Designing a minibinder for a Paenibacillus larvae sigma factor

The target is a sigma-70 family RNA polymerase sigma factor from Paenibacillus larvae, possibly a single domain of it.

Target sequence: MSIGYNPHLGYEDQIIPAYEKMVHSVARKYRSCIGAGLDYDDLVSVGMIGLIQAFRNYDPDRLNRKVSSFSTYAFNMIKWSIQRFFGG

Starting binder: MEELERMAERADDAESLYTTLLALGRSISILAADKKASDEQRKELKNLREKVKAVQRALRKDVSVEGAKKAKKKIKEHIEEFKRLFEEILN

This is the structural model for those sequences.
């Protein structure tokens, strides 16, 4: 087991918990899409994967000019992760 | 079944643990819907599903090395219980 590090953000285990509420806020918007065999905890888990990927890939020196903050980048990555999970 | 065991063994960070938990949860739900499963076996699978959700929640609260290790241990335990039920229902 290892802890990720991003030079722009710090250590994964310090940063990820700070954004858990954002994951919940996005996941709540897709609660009505839950079908048989899934539940809200699954949506949150999918969103957490998106957040972790955002943490690991965030590089403001390489992102396009539209996305400069980690909050904006993470929000979009979480949303995309959940949308892809539903095949969207 | 072999894929779940491989995923759990290879899981070494929070991302891979969440991916494994999602796969396990889906596998439990699919087996619980199988017509070969008895009412008692479906109840056991429902209880196992709740245990998997508990691991998902615990991992969100503690993504440290120690939290990830604890989650991995629980995931392996729950995969063994799932394997037993899988073999009982489909054998």
């Amino acid at each position: 087991m290892s802890i990720g590090y991003n030079p722009h953000l710090g250590y994964e285990d310090q940063i990820i918990p700070a954004y858990e509420k954002m994951v919940h806020s996005v996941a709540r918007k897709y609660r009505s899409c839950i079908g048989a065999g899934l539940d809200y905890d699954d949506l949150v888990s999918v969103g957490m994967i998106g957040l972790i990927q955002a943490f690991r890939n965030y590089d403001p020196d390489r992102l396009n000019r539209k996305v400069s903050s980690f909050s904006t980048y993470a929000f979009n990555m979480i949303k995309w992760s959940i949308q892809r999970f539903f095949g969207g | 079944m072999e894929e779940l065991e491989r995923m759990a063994e290879r899981a070494d960070d929070a991302e891979s643990l969440y991916t494994t938990l999602l796969a396990l949860g889906r596998s439990i739900s699919i087996l619980a819907a199988d017509k070969k499963a008895s009412d008692e076996q479906r109840k056991e699978l429902k209880n196992l599903r709740e245990k998997v959700k508990a691991v998902q929640r615990a991992l969100r609260k503690d993504v440290s090395v120690e939290g990830a290790k604890k989650a991995k241990k629980k995931i392996k335990e729950h995969i063994e219980e799932f394997k037993r039920l899988f073999e009982e229902i489909l054998n």

All structures and outcomes below are a model's predictions and have not been checked by experiment.

Round 1. What happens when the binder's helix 4 receives the mutation K72M? Result: predicted affinity falls, and the starting design remains the parent, the best design so far. Both side chains lie against target M1, but binder K69 loses its contact there. Methionine finds no new partner in exchange for the lost charge, which may matter near this acidic target.

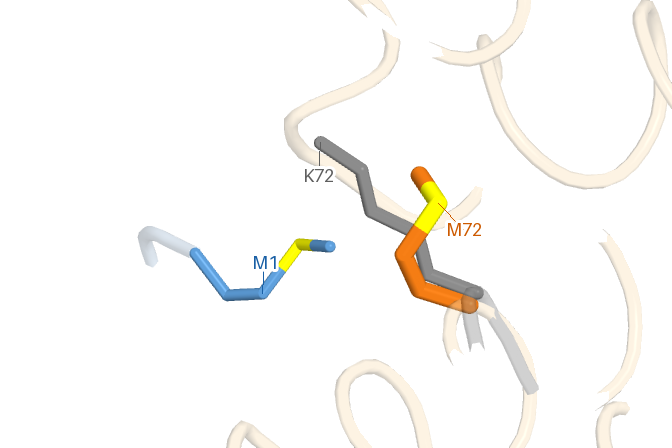
K72M beside target M1, with the old side chain gray, the new one orange and the target blue. Throughout, dashed lines are the polar contacts of just the one model drawn; the text follows the consensus of the predictions, so the two can differ.

Round 2. How do Y18L in helix 2 and Q56L in helix 3 fare together? Result: the pair is inferior by the score and is dropped. Y18 spreads across target S45, M48, I49 and I52, whereas the smaller leucine reaches only I49. Q56 hydrogen-bonds to target D42 and S45, which leucine can only graze. Either loss could be responsible.

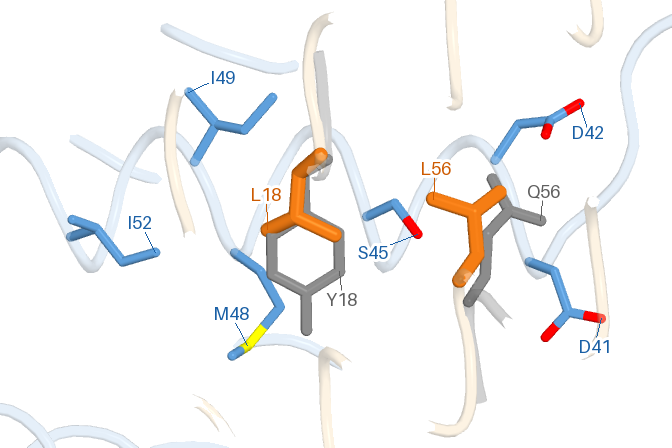
Y18L and Q56L with target D41, D42, S45, M48, I49 and I52.

Round 3. What about Q56R alone? Result: predicted affinity falls sharply, and the parent stands. Arginine might seem a good match for target D41 and D42, but the model cannot place this binder reliably, leaving no contacts to interpret. Perhaps the longer side chain does not fit where glutamine does.

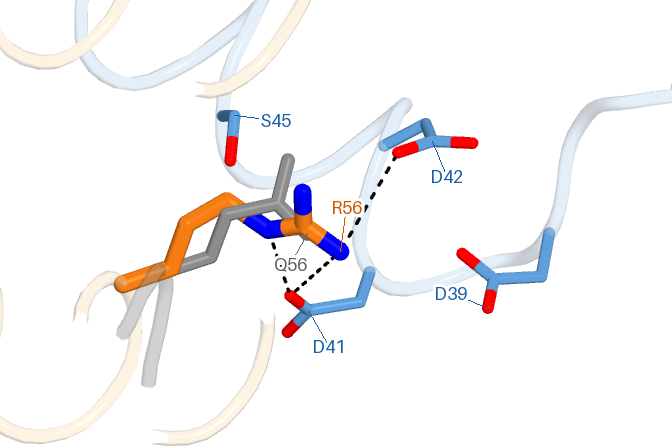
Q56R with target D39, D41, D42 and S45.

Round 4. What comes of combining R10N in helix 1 with V65I in helix 4? Result: the pair is predicted to stabilize the complex and gives a new parent. Position 10 has no lasting contact with the target in either form. Isoleucine meets target M1 and I3, as valine does, and its extra carbon may fill that hydrophobic patch better. Neither mutation is tested alone, so neither can take the credit.

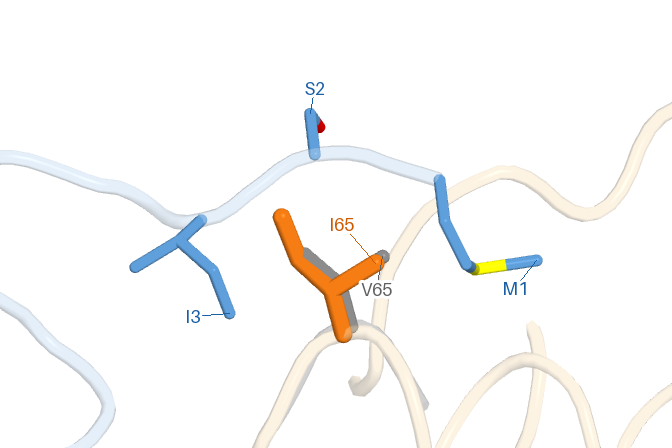
V65I with target M1, S2 and I3.

Round 5. How does the binder respond to K53N in helix 3? Result: predicted affinity rises, and N53 is carried forward. Lysine's salt bridge to target D39 becomes a hydrogen bond, while the contact with target D41 remains. Binder R49 now forms a salt bridge with D39 too. The shorter, neutral side chain plausibly leaves room for that arginine to share the aspartate.

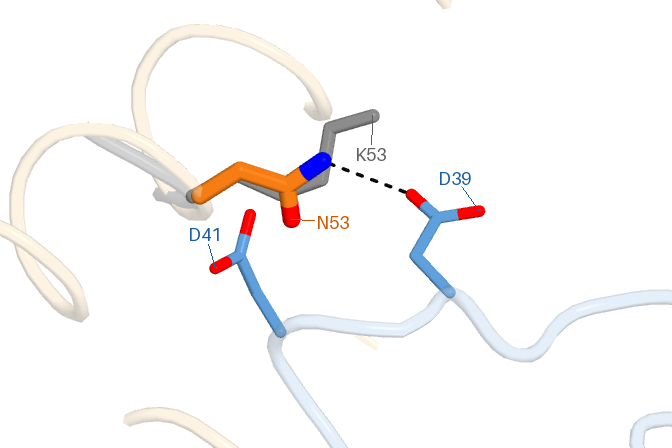
K53N with target D39 and D41.

Round 6. One turn along helix 3, what does R49Y do? Result: it is predicted to destabilize the complex and is discarded. Arginine pairs its charge with target D39 and D42. Tyrosine rests on D39 and hydrogen-bonds to D42, apparently a poor exchange for salt bridges on such an acidic patch.

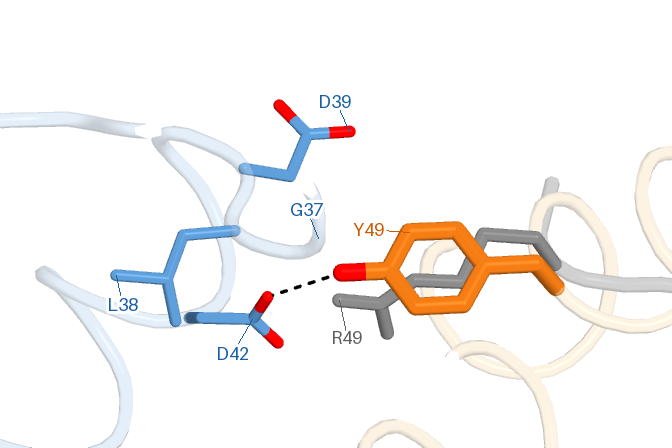
R49Y with target G37, L38, D39 and D42.

Round 7. And if R49Y comes with S64D, in the loop before helix 4? Result: this pair is inferior to the parent by the score, so neither is kept. The salt bridges from position 49 disappear again. Serine and aspartate at 64 both merely brush target I3 and D13, and the added mutation does not rescue the tyrosine.

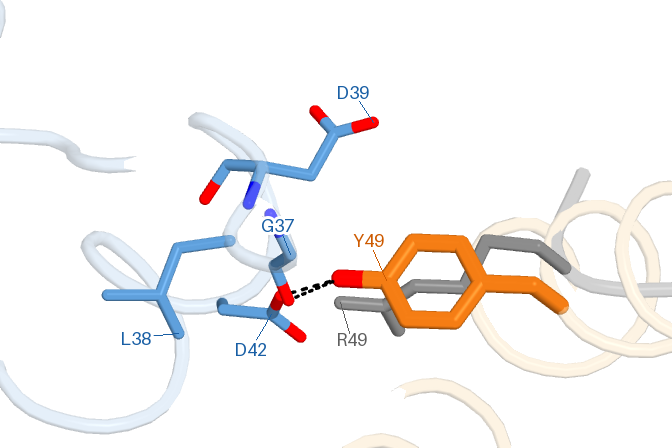
R49Y with target G37, L38, D39 and D42.

Round 8. What follows from A68L in helix 4? Result: predicted affinity rises, making this the parent. Like alanine, leucine touches target M1, but it offers more hydrophobic surface. Binder K69 leaves M1, while binder K61, V63 and I65 gain contacts with target E20, I16 and S2, respectively. This end of the binder seems to settle more snugly.

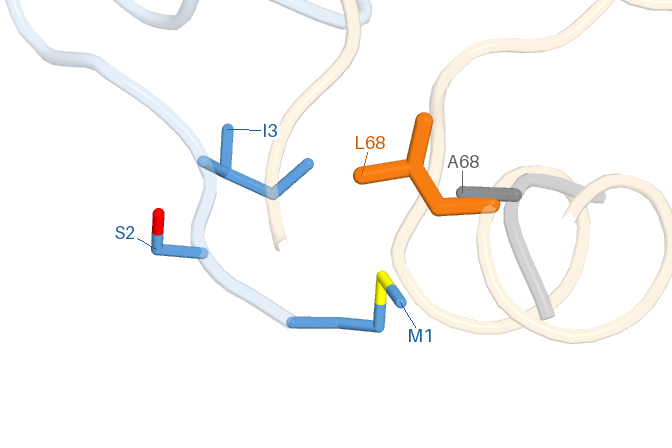
A68L with target M1, S2 and I3.

Round 9. What is the effect of L22A in helix 2? Result: it is predicted to destabilize the complex severely and is rejected. Leucine nestles against target D42, S45 and V46, and alanine keeps no stable hold on any of them. Shortening this side chain probably leaves a gap in the middle of the interface.

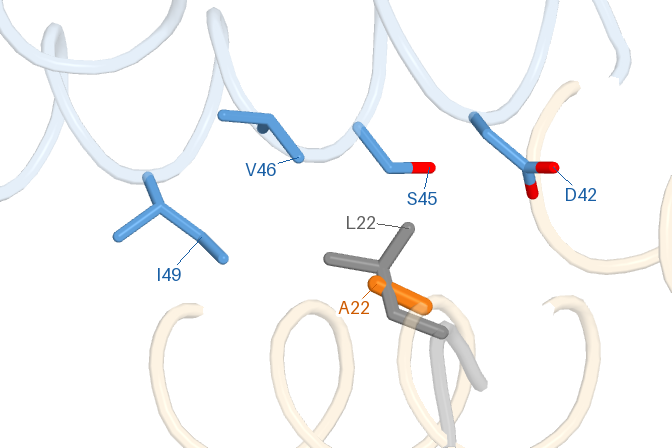
L22A with target D42, S45, V46 and I49.

Round 10. Back in helix 4, how does L68F compare? Result: predicted affinity is essentially unchanged, and leucine stays. The ring reaches target I3 as well as M1, but binder E15, K61 and V63 lose contacts with target I52, E20 and I16, respectively. The gains and losses may cancel.

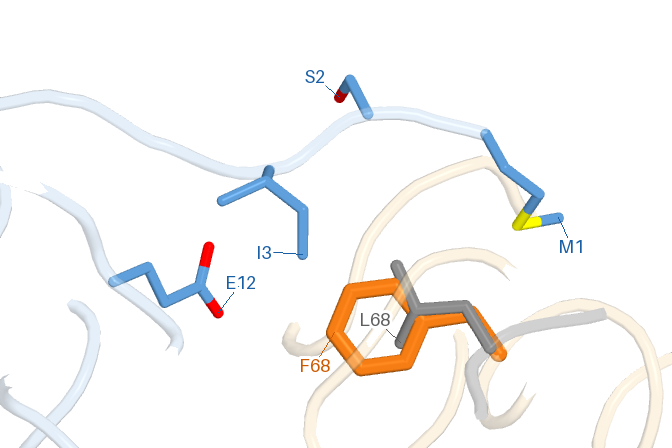
L68F with target M1, S2, I3 and E12.

Round 11. What does E15Y do in helix 2? Result: it is about level with the parent by the score and is not adopted. Glutamate lies on target I49 and I52, hydrogen-bonds to Q53 and forms a salt bridge with R56. Tyrosine packs against I49, I52 and Q53 without those polar bonds, which suggests that they are dispensable.

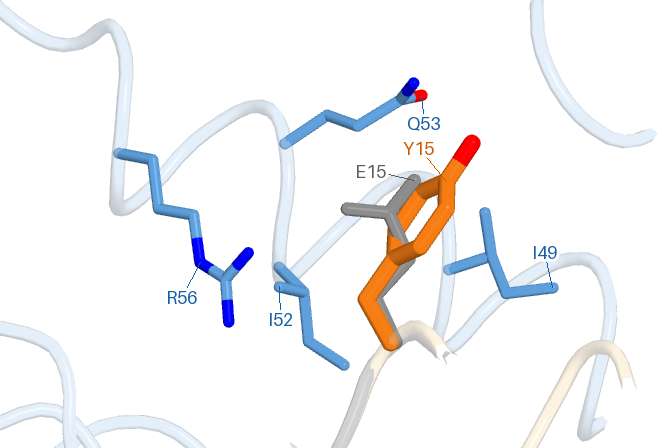
E15Y with target I49, I52, Q53 and R56.

Round 12. How does K72R fare in helix 4? Result: predicted affinity holds roughly steady, and the parent keeps lysine. Arginine preserves both the contact with target M1 and the positive charge. Set beside round 1, this suggests a preference for a long, basic side chain, although no salt bridge explains it.

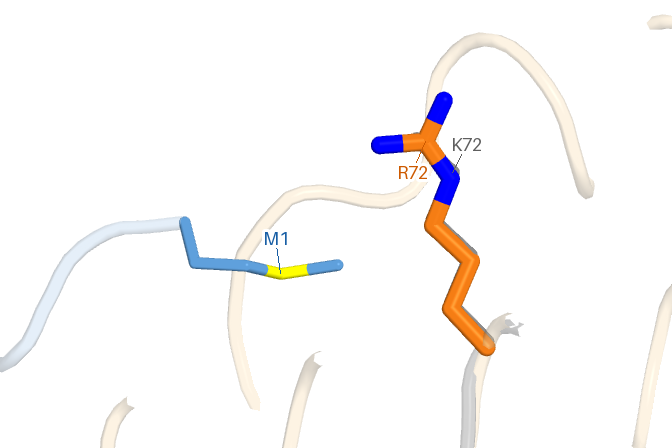
K72R beside target M1.

Round 13. What if the same helix takes both L68V and K72W? Result: predicted affinity falls, and both are dropped. Valine still touches target M1, but tryptophan no longer does so consistently, and the backbone hydrogen bond between binder D12 and target S2 is lost. The smaller residue at 68, the bulky neutral one at 72, or both could be the cause.

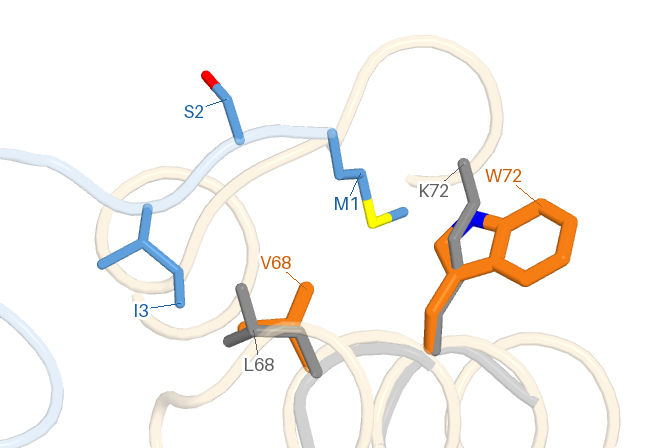
L68V and K72W with target M1, S2 and I3.

Round 14. Where does E15A leave the design? Result: the modelled stability of the complex is much the same, and E15 is retained. Alanine touches only target I52, giving up I49 and the bonds to Q53 and R56. As in round 11, those bonds appear to add little, perhaps because water competes well for them.

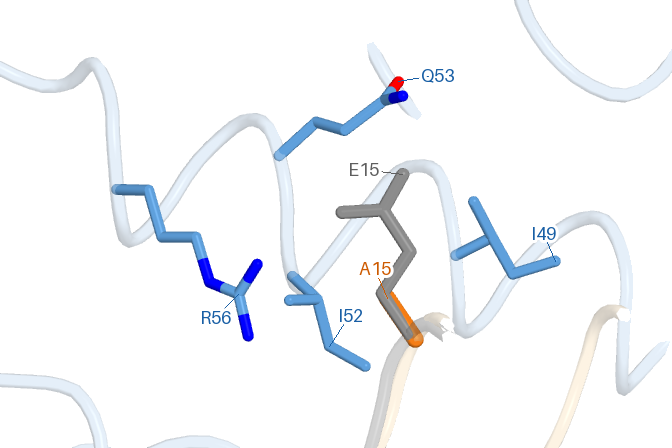
E15A with target I49, I52, Q53 and R56.

Round 15. What happens with R60S in helix 3? Result: the design roughly ties by the score, so the parent stands. Arginine covers target V44 and M48 and forms salt bridges with E20 and D41, while serine only touches E20. Binder Q56 also loses its hydrogen bonds and gains a contact with target V44. The contacts do not explain why so much can go at so little cost.

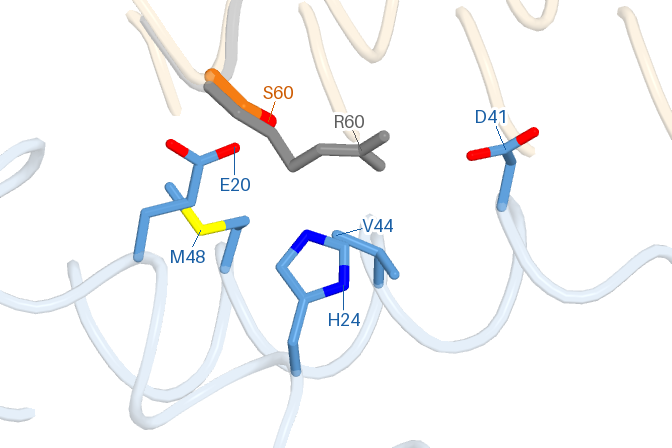
R60S with target E20, H24, D41, V44 and M48.

Round 16. How do R49M and R60K act together in helix 3? Result: predicted affinity falls steeply, and the pair is discarded. Methionine scarcely reaches target D42, forfeiting arginine's salt bridges to D39 and D42 and its hydrogen bond to the G37 backbone. K60 keeps target D41 and V44 but loses E20 and M48. Rounds 6 and 15 make position 49 the likelier cause, though neither of these mutations is tested alone.

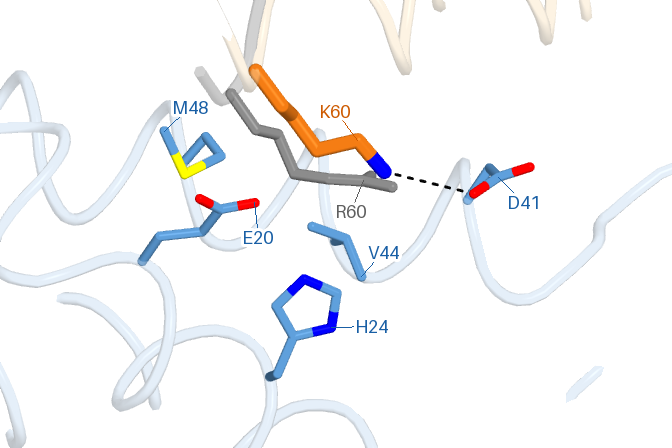
R60K with target E20, H24, D41, V44 and M48.

Round 17. What does R57M do in the same helix? Result: it is inferior by the score, and arginine stays. R57 lies against target D41 and forms a salt bridge with it, whereas methionine makes only glancing contact. The aspartate likely needs the charged partner.

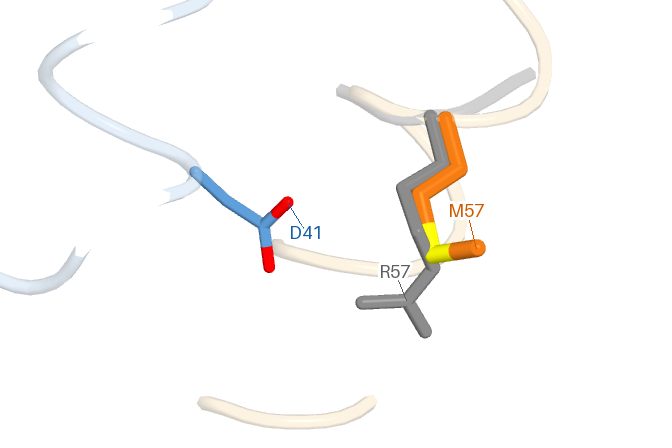
R57M beside target D41.

The best design overall is the parent from round 8. It carries R10N, K53N, V65I and A68L, its modelled interface is confident, and its predicted affinity is far above that of the start.

Final binder: MEELERMAENADDAESLYTTLLALGRSISILAADKKASDEQRKELKNLREKVNAVQRALRKDVSIEGLKKAKKKIKEHIEEFKRLFEEILN

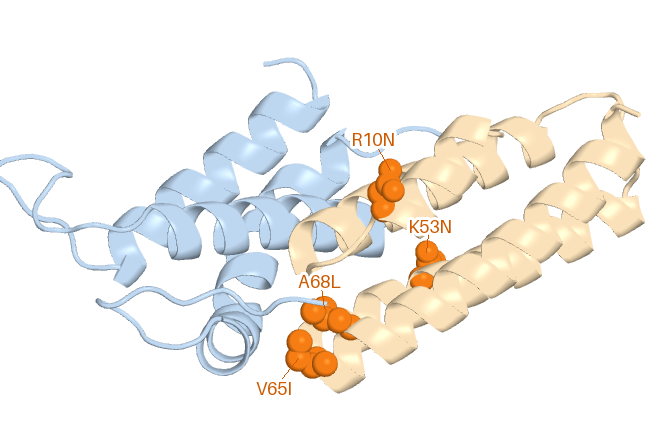
The final complex, with the target pale blue, the binder pale orange and the side chains that differ from the start as orange spheres.

What does this target want from a binder? At its acidic patch of D39, D41 and D42, the predictions favor arginine at binder positions 49 and 57, with neutral amides at 53 and 56. More positive charge is not always better, since asparagine outscores lysine at 53 and arginine at 56 is strongly disfavored.

Along the target helix from S45 to I52, the predictions favor keeping L22 and probably the broad ring of Y18. Near target M1 and I3, they favor a sizeable hydrophobic residue at binder position 68, either leucine or phenylalanine, and lysine or arginine at 72. I65 is supported only together with N10.

Binder positions 15 and 60 tolerate the single mutations tried, despite their salt bridges. The changes the predictions warn against are shrinking L22, putting arginine at 56, and removing the positive charge at 49, 57 or 72.